# Mutations in a nanobody modelled against a bacterial methyltransferase

## The starting design

The starting design was a 120-residue nanobody (VHH) directed at a methyltransferase from the Terrabacteria group, possibly a single domain of that protein.

Target sequence: MNNKVCVDLIVPSVEERYNVFIPVNKKTIEIIFLLNKAINDMTDGNFLISEHLSLINADTGAIYNVDNTFLENKILNGTKLILL

Starting nanobody: QVQLVETGGGLVQAGGSLRLSCAASGNTFNITLMGWFRQAPGKQRELVAAITKSGGEIYADSVKGRFTISRDNTKGSVYLQMNSLKPEDTAVYYCAAFNFSSDYNFDQYWGRGTQVTVSS

Here is the predicted structure of the unmutated complex.
Amino acid sequence: MNNKVCVDLIVPSVEERYNVFIPVNKKTIEIIFLLNKAINDMTDGNFLISEHLSLINADTGAIYNVDNTFLENKILNGTKLILL
Amino acid sequence: QVQLVETGGGLVQAGGSLRLSCAASGNTFNITLMGWFRQAPGKQRELVAAITKSGGEIYADSVKGRFTISRDNTKGSVYLQMNSLKPEDTAVYYCAAFNFSSDYNFDQYWGRGTQVTVSS
Repeated sequence: MNNKVCVDLIVPSVEERYNVFIPVNKKTIEIIFLLNKAINDMTDGNFLISEHLSLINADTGAIYNVDNTFLENKILNGTKLILL
Repeated sequence: QVQLVETGGGLVQAGGSLRLSCAASGNTFNITLMGWFRQAPGKQRELVAAITKSGGEIYADSVKGRFTISRDNTKGSVYLQMNSLKPEDTAVYYCAAFNFSSDYNFDQYWGRGTQVTVSS
């Protein structure tokens, strides 16, 4: 069983789109924190850490439960996600 | 293909209230998310509040309990009720809409912004 998924991550505040691999067994809030840090690093501090705490399915508009893992949230390869 | 027009900004004293409106026109069928962002001089644009097509509401921590977002699905309009305003809420407020029309198409639509100034 593959323990990672490849997702399309859309980040409107910096108008960027990333293709990222995410371990399915980490809690969503932990992933969000890691993404905030990574994007802050890539934008030389132009992305405010801890202000982007919601993850949304770009197709359905569903807001994911941050206490669930990606697996529990049923996020699959190719899922389009919005980080707000 | 989507035009957004903000109204309702202005000058208000701390503790006061304002209600922002965003009128959307054009092809709004595929919009997944609408919301409000703000930018103060010398600062980065930040999320204030958003509402999804399924009705989910998202708020920045700094505005929770003070601001309320709502949507009129019939008109495609989005509203932001801002209560208990503070000087740090001073910014240009932008309405935004986000559309995913195919696997790799991501369209962002932004209004021209409306100034909100909160005096102490």

The structures and binding effects described here all came from computation, and none was measured. Residues are numbered sequentially along each chain, without an antibody numbering scheme.

The nanobody lay across several target strands and neighboring loops. From CDR1 and CDR2, T32, T52, K53 and S54 hydrogen-bonded to the backbone of the target's A58–G61 loop. Binder L33, I58, F98, F100 and F106 covered largely nonpolar surface, including target I10, P12, I56, I63, I82 and L84. In the framework, Q44 hydrogen-bonded to the target's G45–L48 loop, and R45 formed a salt bridge with target E15.

Each trial made one mutation in the best design so far, called the reference.

## Trial 1: S54E

S54E, in CDR2, maintained predicted affinity and was not kept. The serine had hydrogen-bonded to the backbone of target G61, whereas glutamate only grazed target T60. Binder D103 also lost its backbone hydrogen bond to target R17, while F100 and W110 gained packing on target D59 and E15, respectively. The serine's bond therefore seemed dispensable, or its loss was offset.

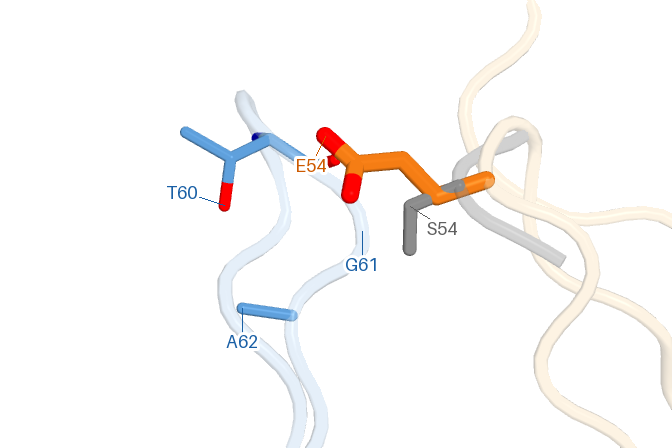
Close-up of S54E with target T60, G61 and A62, showing the old side chain in gray, the new one in orange and target residues in blue. Each close-up shows one of several predicted models, with close polar atoms joined by dashes; a bond that most other predictions lack is treated as absent in the text.

## Trial 2: Q108D

According to the prediction, Q108D in CDR3 made the binder no better or worse at holding the target, and it was set aside. Glutamine had lightly touched target P12 and E15. Aspartate placed a negative charge near that glutamate, which is normally unfavorable, but solvent or new packing of binder F106 on target E15 may have softened the effect.

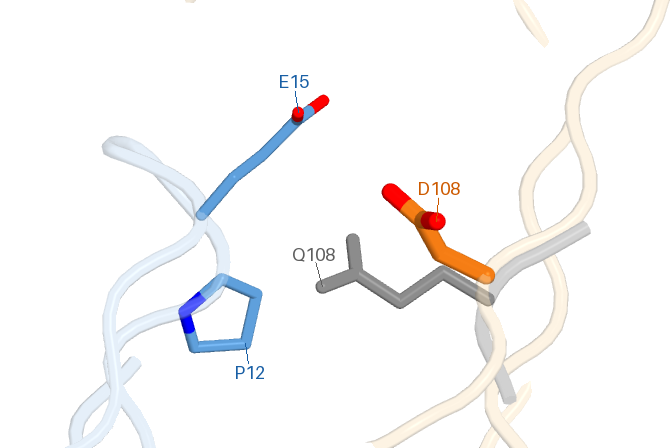
Close-up of Q108D with target P12 and E15.

## Trial 3: E57W

The CDR2 mutant E57W showed diminished predicted binding and was discarded. Glutamate had made only marginal contact with target I63, and the variant could not be placed reliably on the target. Tryptophan might in principle cover an isoleucine, but its bulk may have disturbed the loop instead.

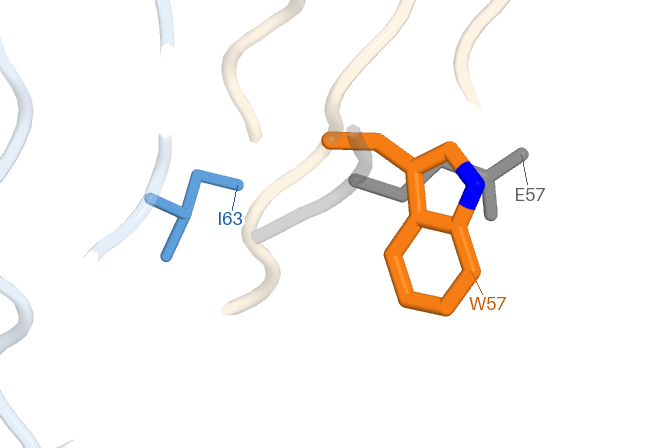
Close-up of E57W with target I63.

## Trial 4: S102N

The binder with S102N, in CDR3, matched the reference in the model and did not replace it. Serine and asparagine both merely brushed target K80, consistent with a peripheral site that accepts either polar group. The backbone bond from binder D103 to target R17 again disappeared without evident cost.

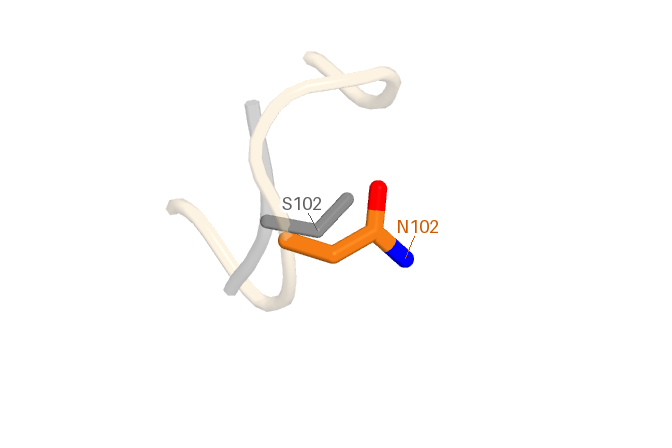
Close-up of S102N, with no target residue near enough to be drawn.

## Trial 5: T52F

For the CDR2 variant T52F, predicted binding deteriorated, and threonine was retained. It had hydrogen-bonded to the backbone of target G61 while packing against G61 and I63. The variant gave no trustworthy pose. Phenylalanine has no side-chain hydrogen-bond donor and was probably too large for a position so near the target's main chain.

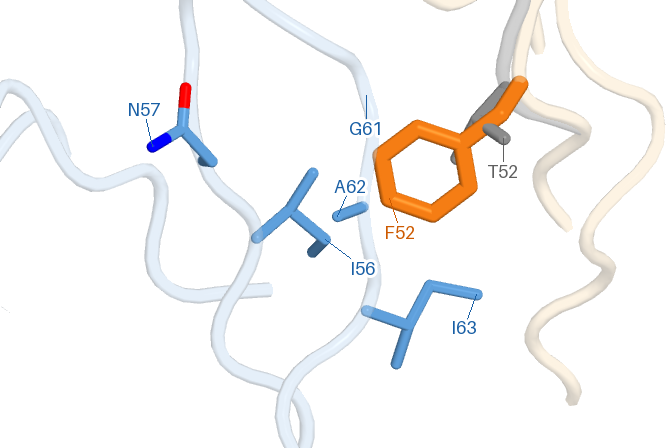
Close-up of T52F, with the variant laid onto the earlier design's pose beside target I56, N57, G61, A62 and I63.

## Trial 6: F100H

With F100H in CDR3, the modelled binder appeared to match the reference, which stayed in place. Phenylalanine had packed on target I10, A58 and I82. Histidine instead hydrogen-bonded to target D59 and rested against K80, and the backbone of binder D103 switched its bond from target R17 to K80. Polar contacts apparently made up for the lost nonpolar ones.

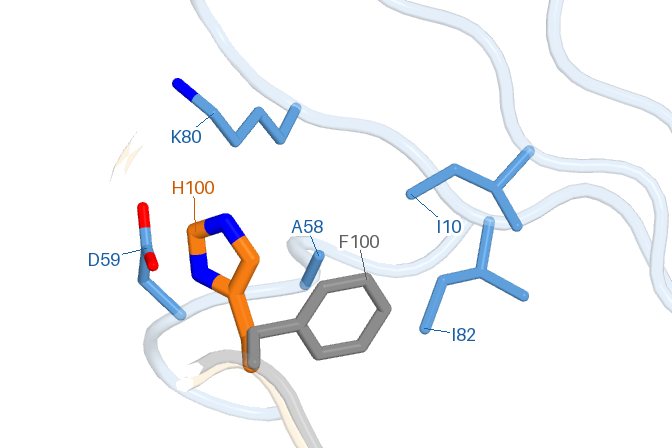
Close-up of F100H with target I10, A58, D59, K80 and I82.

## Trial 7: A50S

A50S, at the base of CDR2, worsened predicted affinity and was rejected. Alanine had sat just within reach of target L84, and the serine variant had no dependable binding arrangement. A hydroxyl beside a leucine may lose water without finding a partner, although so faint an original contact left the cause uncertain.

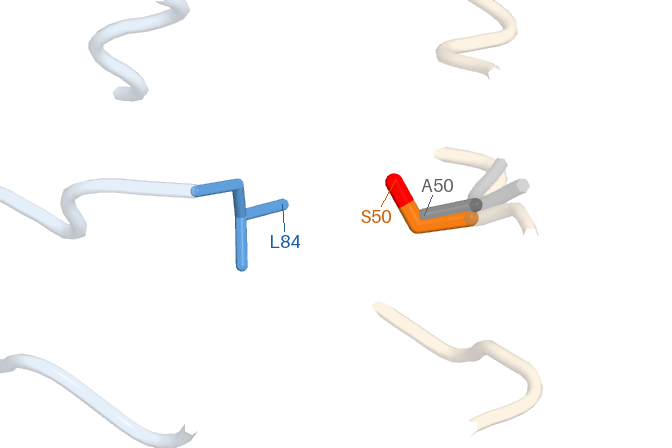
Close-up of A50S with target L84.

## Trial 8: F98Y

By the prediction, the CDR3 mutation F98Y left the hold on the target about the same, and it was not carried forward. Both rings packed on target P12, with no contact changes elsewhere. Aromatic faces pair well with proline, and the added hydroxyl seemed to contribute little.

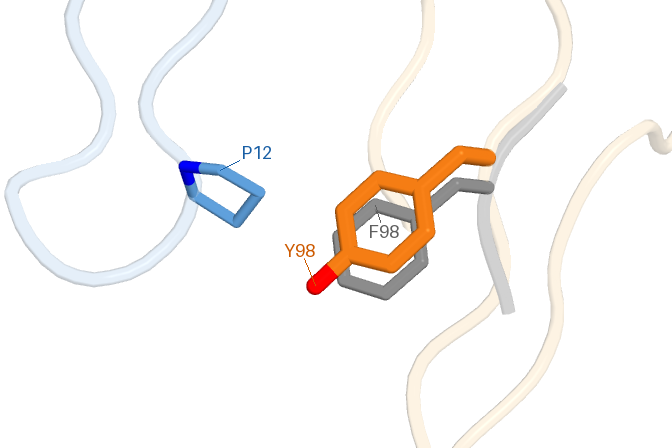
Close-up of F98Y with target P12.

## Trial 9: G56L

In the CDR2 mutant G56L, computed binding was diminished, so glycine stayed. It had only skimmed target I63, and the leucine variant could not be positioned with confidence. Glycine permits backbone angles that other residues disfavor, so leucine may have strained the CDR2 turn or crowded the target.

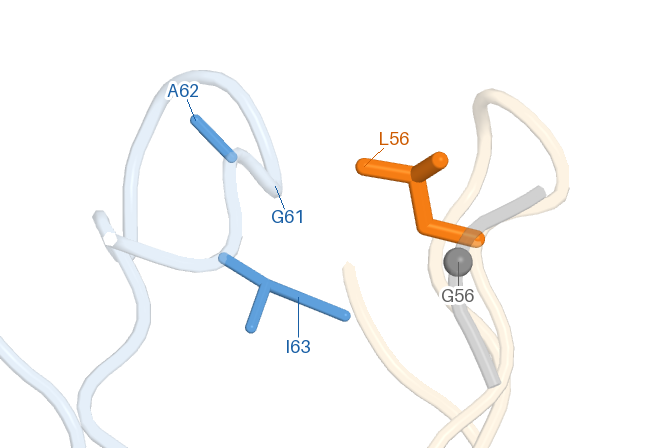
Close-up of G56L with target G61, A62 and I63.

## Trial 10: Y104G

The binder with Y104G, in CDR3, was predicted to outbind the reference and became the new reference. Tyrosine had made scant contact with target R17, and glycine made similarly little with target K80. The gains lay elsewhere: binder F37 packed on target P12, and W110 on P12 and E15, while the D103 bond to target R17 was lost. Removing a large, little-used side chain may have let CDR3 and the framework settle against the target.

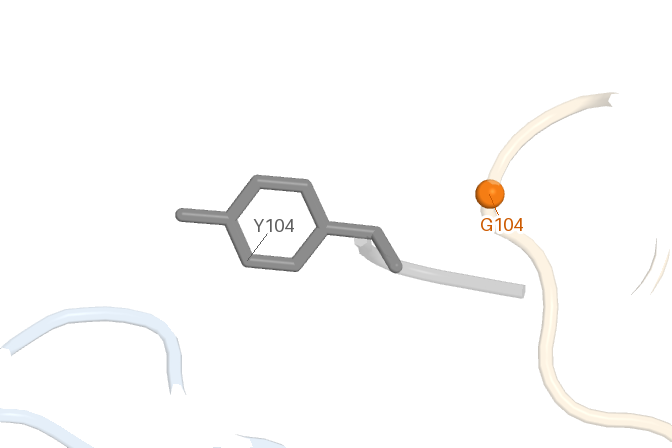
Close-up of Y104G, with the old binder laid onto the new pose and no target residue near enough to be drawn.

## Trial 11: T32R

For the CDR1 variant T32R, binding was expected to deteriorate, and the mutation was dropped. Threonine had packed on target A58 and hydrogen-bonded to its backbone. No credible pose emerged with arginine. Although target D59 offered an opposite charge nearby, the long side chain probably did not fit where threonine had.

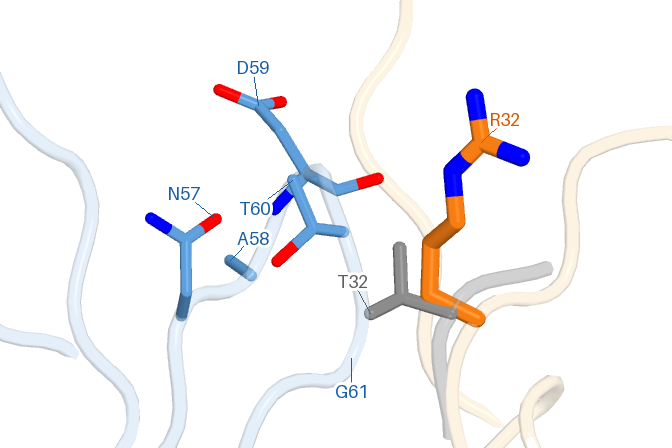
Close-up of T32R with target N57, A58, D59, T60 and G61.

## Trial 12: F106Y

With F106Y in CDR3, the binder appeared to equal the reference in predicted binding, and phenylalanine was kept. It had packed on target I10 and I82, of which tyrosine retained only I10. Binder Q44 rearranged its hydrogen bonds, and W110 lost its packing on target P12. An aromatic ring against target I10 seemed sufficient.

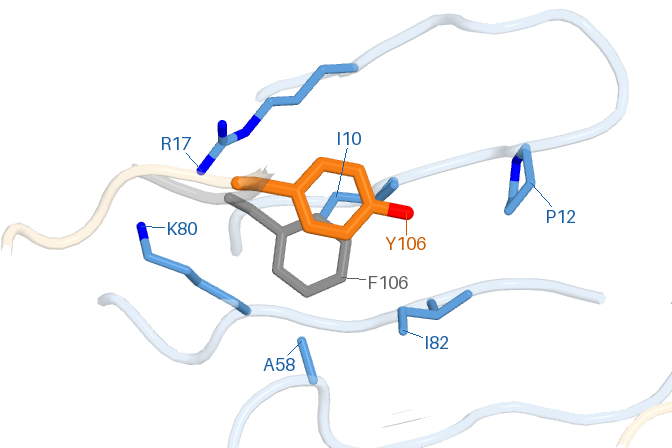
Close-up of F106Y with target I10, P12, R17, A58, K80 and I82.

## Trial 13: F106S

F106S, at the same position, lowered predicted affinity and was not adopted. The variant's placement on the target was unreliable. A small, polar serine could hardly cover target I10 and I82 as phenylalanine had. Together with the tolerated tyrosine, this suggested that the ring mattered and that a hydroxyl was acceptable when attached to it.

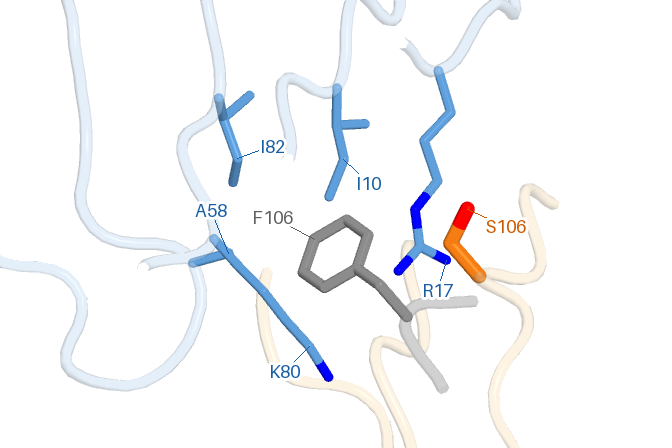
Close-up of F106S with target I10, R17, A58, K80 and I82.

## Trial 14: I58L

According to the model, I58L in CDR2 made the binder worse at holding the target, so isoleucine remained. Both isomers packed on target S54, I56 and I63. Elsewhere, binder Q44 lost its bond to the target G45 backbone, Q108 replaced W110 against target E15, and the G104 backbone bonded to target R17. These exchanges did not clearly explain the decline, though isoleucine's β-branched shape may have fitted better.

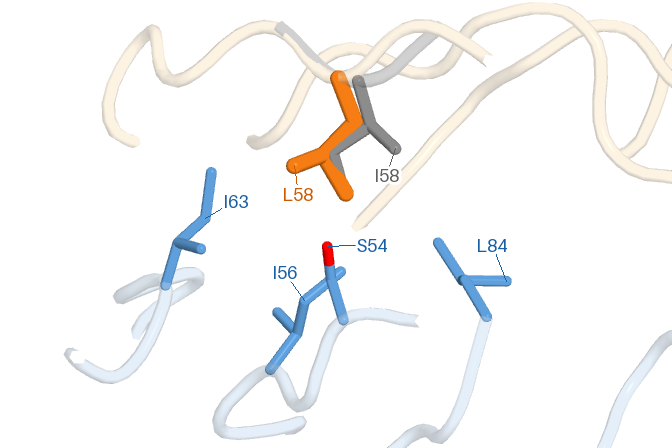
Close-up of I58L with target S54, I56, I63 and L84.

## Trial 15: F100T

The CDR3 mutant F100T showed greatly enhanced predicted binding and became the reference, now carrying Y104G as well. In the preceding reference, phenylalanine had packed on target K80. Threonine instead hydrogen-bonded to target D59, binder T32 gained packing on that aspartate, and binder E46 no longer lay near the like-charged target E51.

Histidine had also bonded to target D59 without an overall gain, so the bond alone was an unlikely explanation. Threonine's smaller size may have allowed a closer approach, although histidine had been tested before Y104G was present.

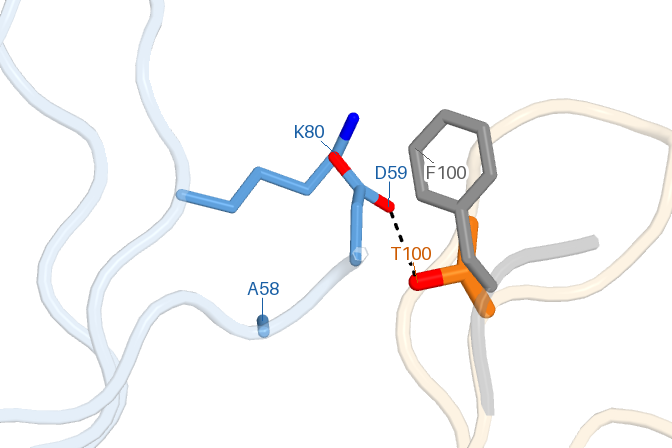
Close-up of F100T with target A58, D59 and K80.

## Trial 16: T32R

The binder with T32R, now on the Y104G/F100T background, fell far short of the reference in predicted binding and was discarded. Threonine had bonded to the target A58 backbone and packed on A58 and D59. Arginine bonded to the D59 backbone but lost that packing and formed no salt bridge. Binder T52 and K53 also lost their bonds to the same target loop, and L33 came away from target L84. The long side chain seemed to push its neighbors off the surface, in keeping with the earlier result.

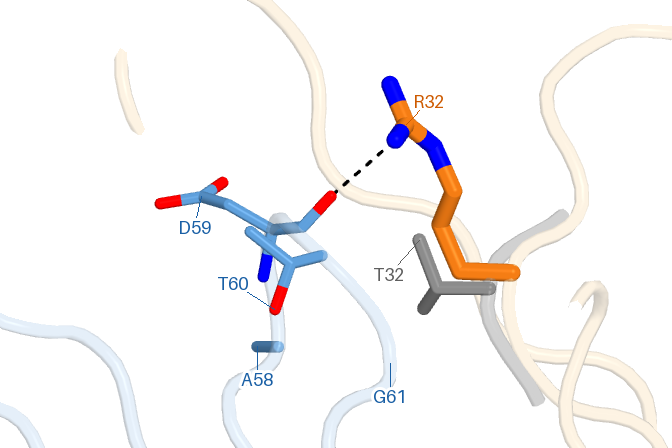
Close-up of T32R with target A58, D59, T60 and G61.

## Trial 17: T52N

For the CDR2 variant T52N, predicted binding improved, making it the new reference. Asparagine preserved threonine's packing on target G61 and its hydrogen bond to that backbone, but gave up target I63. Packing was also lost between binder T32 and target A58, and between binder L33 and target I82 and L84. The contacts thus did not account for the gain, though the short amide may have offered better hydrogen-bond geometry.

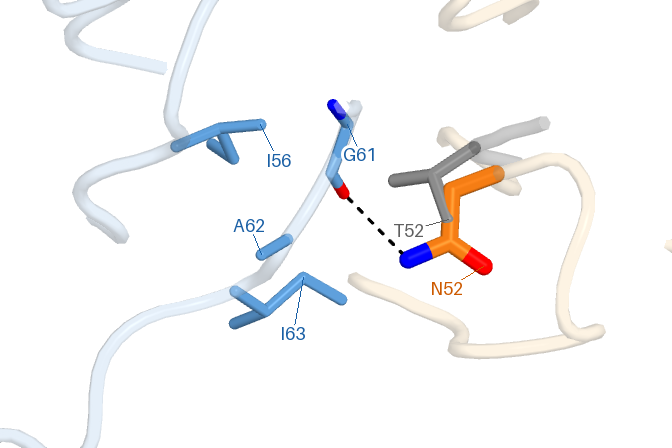
Close-up of T52N with target I56, G61, A62 and I63.

## Trial 18: N52Q

With N52Q in place, the binder was predicted to underperform the reference by a wide margin, and asparagine was retained. Whereas asparagine had bonded to and packed on target G61, the glutamine variant yielded no convincing pose. Glutamine carries the same amide on a chain one methylene longer. Taken with threonine and phenylalanine, this pointed to a need for a side chain that was both short and polar.

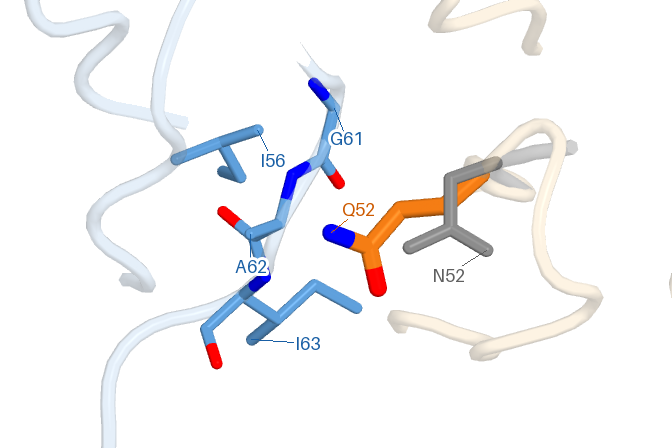
Close-up of N52Q, with the variant laid onto the earlier design's pose beside target I56, G61, A62 and I63.

## The final design

The best design combined T52N, F100T and Y104G. It was predicted to bind far better than the starting nanobody, with moderate confidence in the modelled interface.

Final nanobody: QVQLVETGGGLVQAGGSLRLSCAASGNTFNITLMGWFRQAPGKQRELVAAINKSGGEIYADSVKGRFTISRDNTKGSVYLQMNSLKPEDTAVYYCAAFNTSSDGNFDQYWGRGTQVTVSS

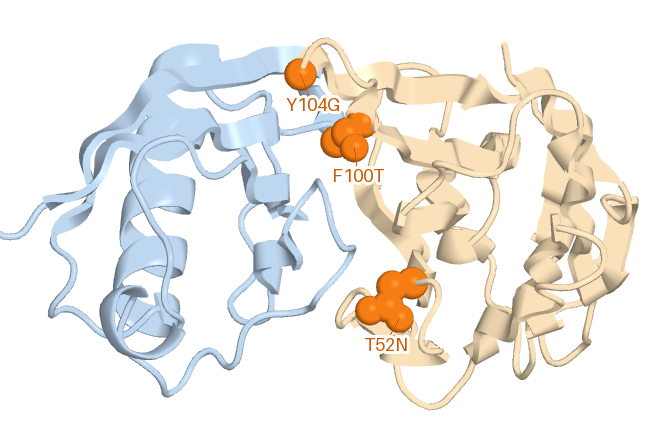
The whole final complex, with the target in pale blue, the binder in pale orange and side chains that differ from the start as orange spheres.

## What the target wants from a binder

The predictions favored short polar side chains against the target's A58–G61 loop. Binder T32 bonded to the A58 backbone, T100 to D59 and N52 to the G61 backbone. Arginine at binder position 32 and phenylalanine or glutamine at 52 were disfavored.

On the nonpolar strand surface, the models favored an aromatic ring at binder position 106 over target I10, where serine fell short. They accepted phenylalanine or tyrosine at 98 over target P12, and preferred isoleucine to leucine at 58 against target S54, I56 and I63. The framework added F37 on target P12, L47 on target L84, Q44 on target N46 and F47, and the R45 salt bridge to target E15, although none of these binder residues was mutated.

Glycine was preferred to tyrosine at binder position 104, while the substitutions tried at 54, 102 and 108 made little difference. Light contact did not guarantee tolerance, however: the predictions argued against a hydroxyl at 50 and against large hydrophobic side chains at 56 and 57.